Biochemist: The target is a DUF427 domain-containing protein from an uncultured Shewanella species: MSELTQHYADIKPSSQHVQFMLDGVIVANSHQALILKEVSPKGEFPPVWYIPVGDIIGTYLDKTNLHTFCPIKGEASYYSMNVNGTVYDNIVWYYSDPLPPVAAIKGYVSFDLSRVSHSIIS

The starting binder is a nanobody, numbered sequentially along its chain: QVQLQESGGGLVQAGGSLRLSCAVSGISVSDAFMYWYRQAPGKQRELVAIILIDGDTLYADSAKGRFTISRDNTKNTVYLQMDNLKPEDTAVYYCNAGRSGDRYWGQGTQVTVSS

Predicted complex (target, then binder):
């Protein structure tokens, strides 16, 4: 058997109400989240929330030129957020053309959870 | 109050073109994520295209290369240009706006592509 084939993702919808906050300000709300669980040869990553891009408060967003690459998701694009005059760089990402294993996240975004907090409201 | 009103649907022969319009009031199209969805009889509603707040566009695989989403901020209107239409594009097309967790839907416009 080969451990080299163990890089994959499982995506499940959630009906939970998730709320995202940055510096005490609500920046997104969603009842239509996807929960992505990624497994790699180095182990499982914590689950990642993806929400429809329209569930973000768009007046906080500035597009950036940062692009990164994931071998199973594809190329990510980024937004920064400006909240009450404070800029949080490259804190939101999305995949405009996600690779087949994660095609369902097209039109969804995720957050840098080291800076953005979240709560399950139910 | 927010209202979305689609127009431009109709009957067209395969290979033809249509341009759908979505007139928006109550919010600015530049402040929202604007979507086109479609729903064929007996099928689930599916994404066709998105125009993001910054103007970048995303397309379903079935729409790439044939459909173009655009917006006119001065008319507060979103468009879907559909070229090289196929019978499988037959559906009701819906405009949708997403802003701050709120979703607003139009009533839809019928597109019928004859073989």
């Amino acid at each position: 058997m080969s451990e080299l084939t163990q890089h994959y993702a499982d995506i499940k919808p959630s009906s939970q109400h998730v709320q995202f906050m940055l510096d005490g300000v609500i920046v997104a709300n969603s009842h239509q989240a996807l929960i992505l669980k990624e497994v790699s040869p180095k182990g499982e990553f914590p689950p990642v929330w993806y929400i429809p891009v329209g569930d973000i408060i768009g007046t906080y967003l500035d597009k950036t030129n940062l692009h990164t690459f994931c071998p199973i998701k594809g190329e990510a694009s980024y937004y920064s957020m400006n909240v009450n005059g404070t800029v949080y760089d490259n804190i939101v990402w999305y995949y405009s053309d996600p690779l087949p294993p994660v095609a369902a996240i097209k039109g969804y975004v995720s957050f840098d959870l080291s800076r953005v907090s979240h709560s399950i409201i139910s | 109050q927010v209202q979305l009103q689609e127009s431009g649907g109709g009957l067209v022969q395969a290979g033809g073109s249509l341009r759908l319009s979505c007139a928006v009031s109550g919010i600015s199209v530049s402040d929202a994520f604007m979507y086109w969805y479609r729903q064929a009889p007996g099928k689930q509603r599916e994404l066709v295209a998105i125009i993001l707040i910054d103007g970048d566009t995303l397309y379903a695989d079935s729409a790439k290369g044939r459909f173009t989403i655009s917006r006119d901020n001065t008319k507060n209107t979103v468009y879907l240009q559909m070229d090289n239409l196929k019978p499988e594009d037959t559906a009701v097309y819906y405009c949708n706006a997403g802003r701050s967790g709120d979703r607003y839907w139009g009533q839809g416009t019928q597109v019928t592509v004859s073989s």

Where does it sit?

Structural biologist: Its CDR1 and CDR2 cover the target's Val53, Gly54, Gly58, Leu61, Tyr79 and Tyr94. Around them, salt bridges reach the target's Asp55, Lys63, Asp97 and Lys106. All structures and binding effects here are computed, not measured.

Biochemist: In CDR2, Leu52 rests on the target's Val53 and Tyr94, and Leu58 on its Ser96. Do leucine 52 to phenylalanine and leucine 58 to isoleucine make a better binder?

Structural biologist: Yes, a far better one by prediction, and it becomes the parent sequence. Phe52 adds the target's Tyr79, and Ile58 adds its Tyr94 and Lys106. Binder Asp54 trades its salt bridge with target Lys63 for a hydrogen bond to Tyr79. Fuller packing around the tyrosines probably helps, though neither substitution is isolated.

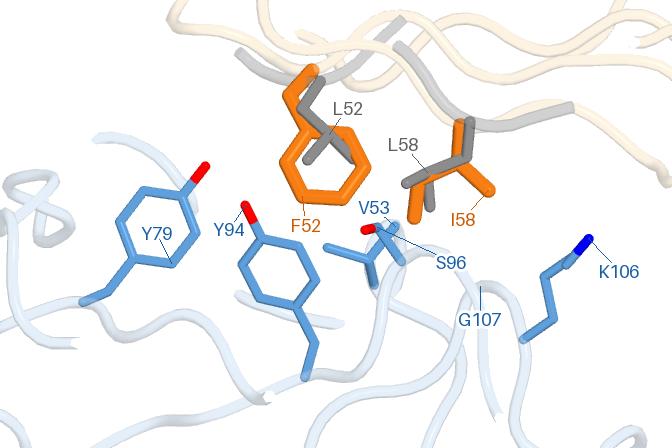
Leucine 52 to phenylalanine and leucine 58 to isoleucine near target Val53, Tyr79, Tyr94 and Ser96, with old side chains gray, new ones orange and the target blue. Each close-up shows one of several predicted models, with close polar atoms joined by dashes; the description keeps to bonds found in a majority of the models.

Biochemist: CDR1's Phe33 covers target Val53, Gly54, Gly58 and Leu61, while CDR3's Ser100 grazes target Ile56 and Ile57. Does binding improve with phenylalanine 33 to histidine and serine 100 to glycine?

Structural biologist: No, predicted binding declines sharply, and the candidate has no reliable placement. Polar histidine may suit that nonpolar patch poorly, and glycine may loosen the loop.

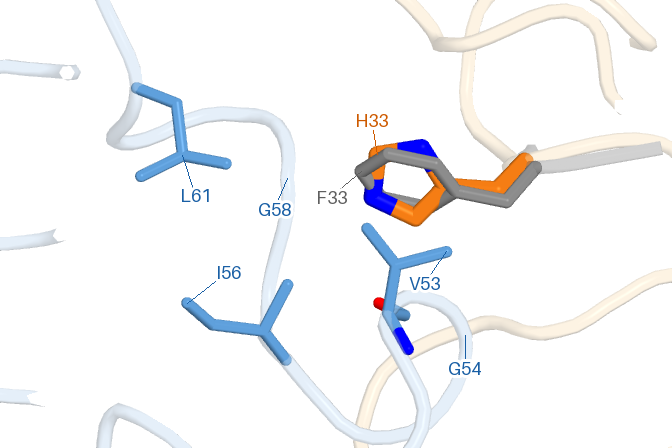
Phenylalanine 33 to histidine near target Val53, Gly54, Gly58 and Leu61.

Biochemist: Phe52 sits against the target's valine and tyrosines, and binder Asp56 bonds to target Lys63 and Tyr94. Should I worry about phenylalanine 52 to alanine with aspartate 56 to asparagine?

Structural biologist: Yes, binding is predicted to worsen greatly, with no trustworthy pose. A ring and a charge go together, and either loss could be responsible.

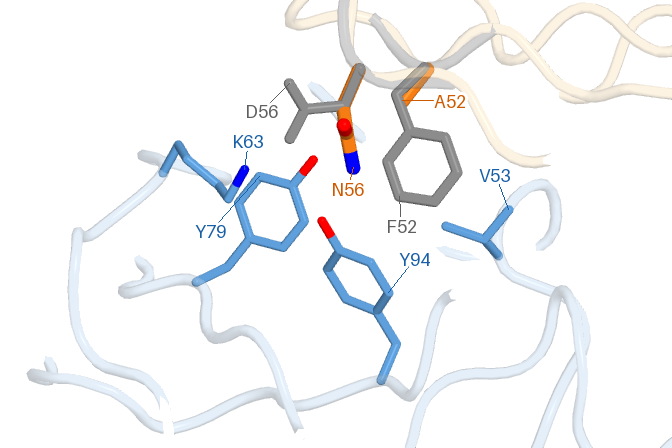
Phenylalanine 52 to alanine and aspartate 56 to asparagine, overlaid on the parent's pose near target Val53, Lys63, Tyr79 and Tyr94.

Biochemist: CDR1's Tyr35 hydrogen-bonds to the backbone of target Gly54, and binder Asp54 to target Tyr79. Would tyrosine 35 to arginine and aspartate 54 to lysine be worth keeping?

Structural biologist: No, modelled binding falls steeply. Arg35 only brushes that glycine. Lys54 reaches the target's Leu61, Lys63 and Tyr79, and new hydrogen bonds appear elsewhere, but these may not repay losing the tyrosine's anchor and putting two lysines together.

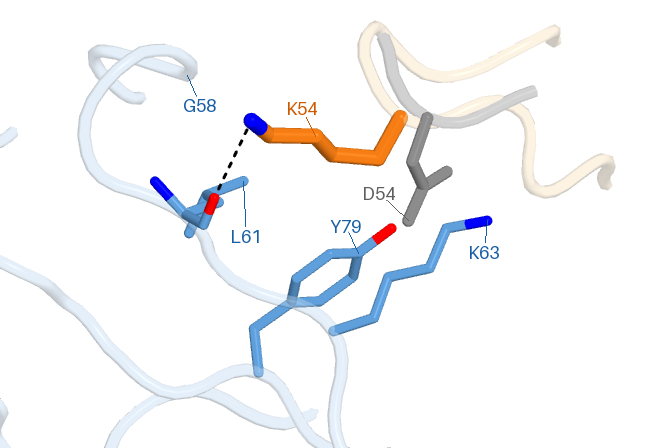
Aspartate 54 to lysine near target Leu61, Lys63 and Tyr79.

Biochemist: Binder Ile53 lies on target Gly58, as Phe33 does. Do phenylalanine 33 to threonine and isoleucine 53 to serine improve the binder?

Structural biologist: No, it is predicted to be much worse, and its position is uncertain. Small polar side chains presumably leave the patch uncovered.

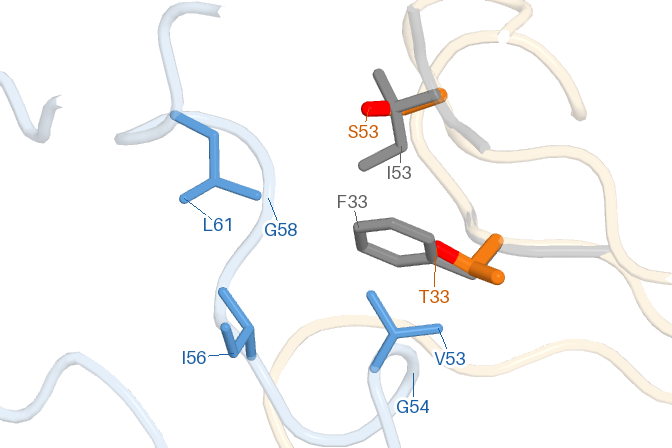
Phenylalanine 33 to threonine and isoleucine 53 to serine, overlaid on the parent's pose near target Val53, Gly58 and Leu61.

Biochemist: CDR3's Gly101 skims target Asn29, Gly54 and Asp55. Compared with the parent sequence, does glycine 101 to valine bind better?

Structural biologist: No, computed binding declines. Val101 finds no lasting contact, although binder Arg99 gains a backbone hydrogen bond to target Gly54. In this sequence, the loop may accommodate a branched residue poorly.

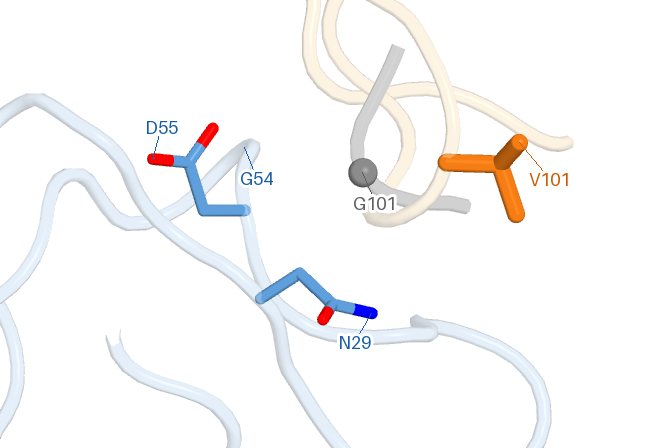
Glycine 101 to valine near target Asn29, Gly54 and Asp55.

Biochemist: Phe52 touches target Val53, Tyr79 and Tyr94, whereas binder Thr57 has no steady partner. Might phenylalanine 52 to methionine with threonine 57 to isoleucine hurt?

Structural biologist: Yes, binding is expected to weaken. Met52 keeps the same neighbours, and the new isoleucine finds none. The contacts don't explain it, though a flexible chain may fit the tyrosines less well than a ring.

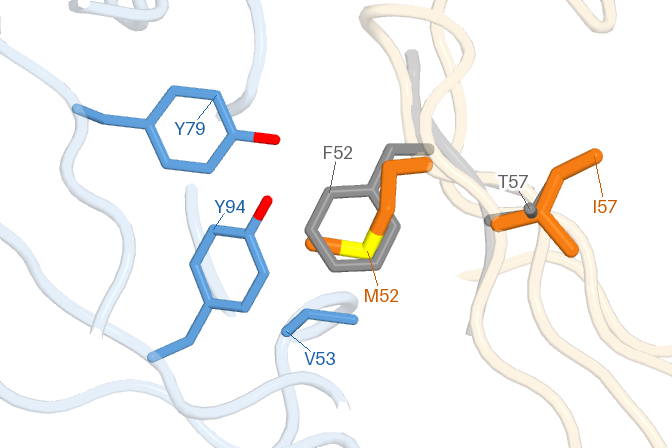
Phenylalanine 52 to methionine and threonine 57 to isoleucine, with target Val53, Tyr79 and Tyr94.

Biochemist: Binder Ile53 touches only target Gly58. Would isoleucine 53 to leucine be worth adopting?

Structural biologist: Yes, predicted binding improves, giving a new parent sequence. Leu53 also reaches target Thr59, as does binder Asp31. Branching farther from the backbone probably fits this short helix better.

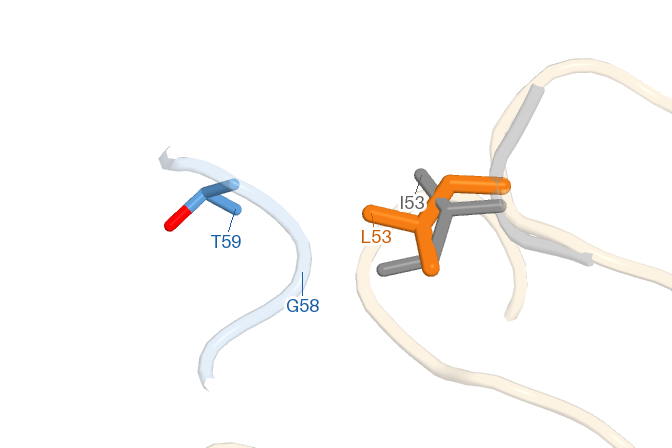
Isoleucine 53 to leucine near target Gly58 and Thr59.

Biochemist: With CDR1's Asp31 now against target Thr59, does aspartate 31 to asparagine make a better binder?

Structural biologist: No, the prediction is about the same, so aspartate stays. Asn31 touches the threonine more lightly, and the charge seems unimportant.

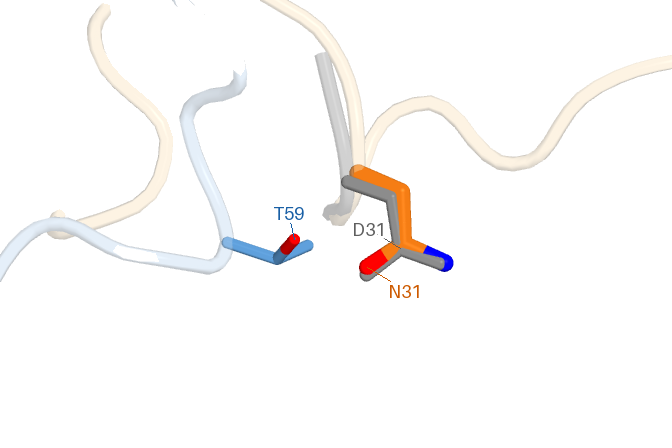
Aspartate 31 to asparagine near target Thr59.

Biochemist: Phe33 now spans target Val53, Gly54, Ile56, Gly58 and Leu61. Is binding improved by phenylalanine 33 to isoleucine?

Structural biologist: No, it drops heavily in the model, with no dependable pose. This substitution stands alone, so hydrophobicity appears insufficient. The broad ring probably matters because the target's glycines expose flat backbone.

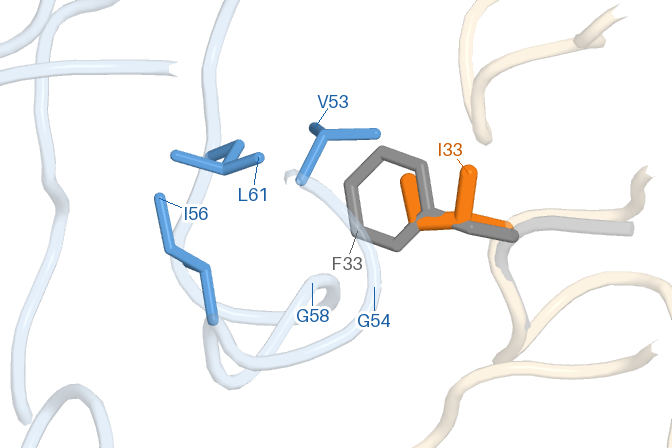
Phenylalanine 33 to isoleucine near target Val53, Gly54, Ile56, Gly58 and Leu61.

Biochemist: Ser100 grazes target Ile56 and Ile57, and Gly101 skims target Asn29 and Gly54 through Ile56. Is serine 100 to asparagine with glycine 101 to valine a risk?

Structural biologist: Yes, predicted binding is far worse. Yet Val101 settles on target Ala28, Asn29 and Ile57, and Asn100 brushes target Ile57 and Thr59. These contacts don't account for the loss.

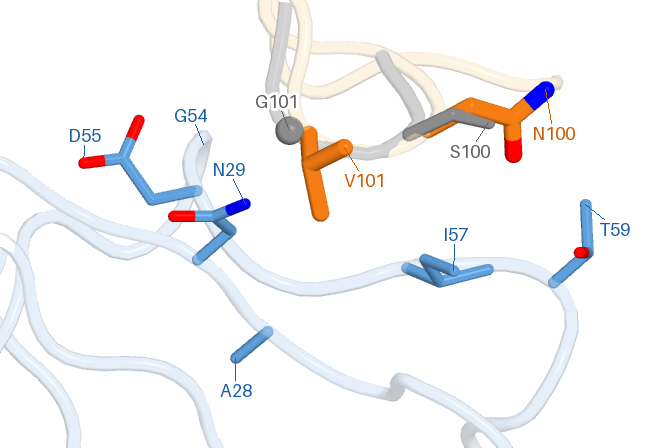
Serine 100 to asparagine and glycine 101 to valine near target Ala28, Asn29, Ile57 and Thr59.

Biochemist: CDR3's Arg99 hardly meets target Gly54, and Ser100 is similarly peripheral. Would arginine 99 to phenylalanine with serine 100 to asparagine be worth keeping?

Structural biologist: Yes, computed binding improves, and both enter the parent sequence. Each still only grazes the target. Binder Arg103 gains packing on target Gly54, while binder Asp31, Asp54 and Asp56 lose contacts. The loop may sit better, but the cause is unclear.

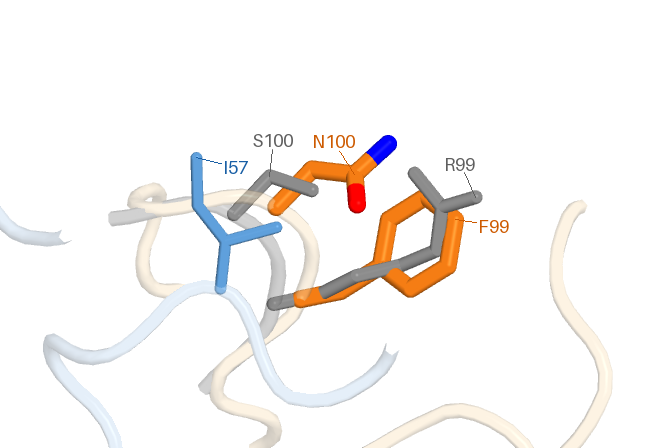
Arginine 99 to phenylalanine and serine 100 to asparagine, with target Ile57.

Biochemist: Asn100 brushes target Ile57, while CDR3's Arg103 lies on target Gly54 and forms a salt bridge with Asp55. Do asparagine 100 to serine and arginine 103 to isoleucine help?

Structural biologist: No, the candidate is predicted to be much worse. Ile103 only skims target Gln32 and Asp55, and binder Phe33, Tyr35 and Ile50 lose packing. The missing salt bridge is the likelier cause, since earlier parents tolerate serine.

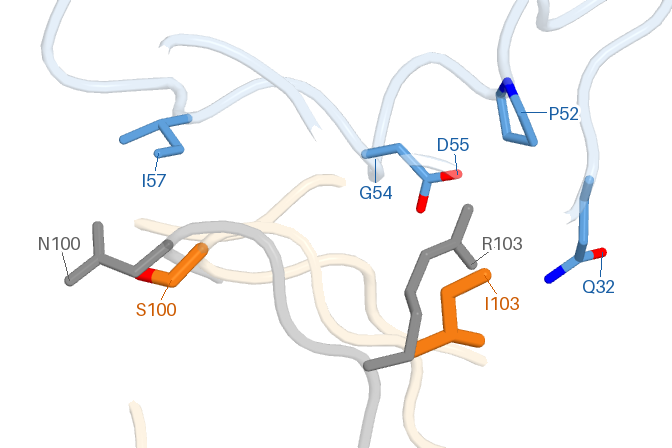
Asparagine 100 to serine and arginine 103 to isoleucine near target Gln32, Gly54, Asp55 and Ile57.

Biochemist: Phe52 still meets the target's valine and tyrosines, and Leu53 its Gly58. Do phenylalanine 52 to serine and leucine 53 to arginine improve on the parent sequence?

Structural biologist: No, expected binding declines severely, and no convincing pose emerges. Putting polar and charged groups in two packing positions probably undoes CDR2's fit.

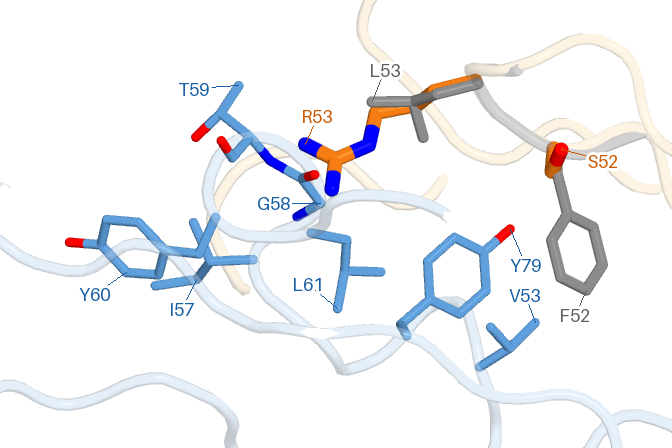
Phenylalanine 52 to serine and leucine 53 to arginine, overlaid on the parent's pose near target Val53, Gly58 and Tyr79.

Biochemist: Binder Thr57 still lacks a partner, and Gly101 skims target Asp55, Ile56 and Ile57. Should threonine 57 to isoleucine with glycine 101 to valine worry me?

Structural biologist: No, they are predicted to enhance binding, and both are kept. Val101 nestles against target Ala28, Asn29 and Ile57, while the binder's own Ile57 makes no steady contact. Binder Asp31 and Phe33 regain some packing, and Ile58 loses target Tyr94. Both substitutions appear in earlier losing candidates, so context seems decisive, perhaps Phe99 beside the valine.

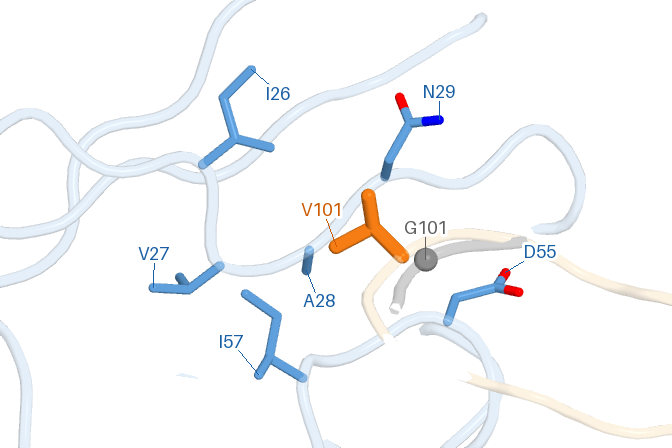
Glycine 101 to valine near target Ala28, Asn29 and Ile57.

Biochemist: CDR2's Ile50 touches target Val53, and Val101 covers target Ala28, Asn29 and Ile57. Would isoleucine 50 to valine with valine 101 to proline be worth adopting?

Structural biologist: No, modelled binding deteriorates greatly, leaving the placement uncertain. Valine may fall short of its partner, or proline may distort CDR3.

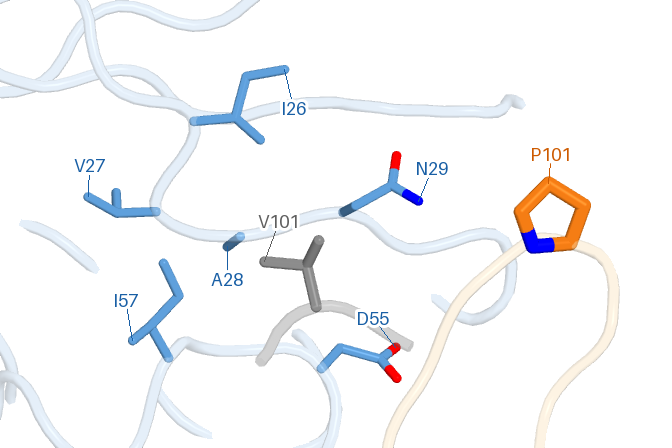
Valine 101 to proline, overlaid on the parent's pose near target Ala28, Asn29 and Ile57.

Biochemist: Which sequence comes out best?

Structural biologist: The one carrying Phe52, Leu53, Ile57, Ile58, Phe99, Asn100 and Val101, predicted to bind far better than the start, with a confidently modelled interface: QVQLQESGGGLVQAGGSLRLSCAVSGISVSDAFMYWYRQAPGKQRELVAIIFLDGDIIYADSAKGRFTISRDNTKNTVYLQMDNLKPEDTAVYYCNAGFNVDRYWGQGTQVTVSS

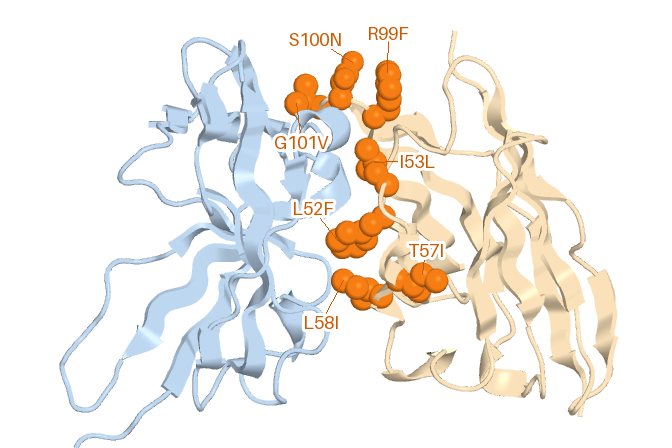
The final complex, with the target pale blue, the binder pale orange and side chains differing from the start as orange spheres.

Biochemist: So what does this target want?

Structural biologist: The predictions favor phenylalanine at binder position 33, over the target's glycine-rich patch, and at 52, against its valine and tyrosines. They favor leucine at 53 and, less certainly, isoleucines at 50 and 58. Around that core they favor keeping Tyr35 for its backbone hydrogen bond, Asp56 for target Lys63 and Arg103 for target Asp55, though none is varied alone. Valine at 101 suits only some surrounding sequences. They disfavor shrinking the core side chains or making them polar, and cast doubt on lysine at 54 and proline at 101.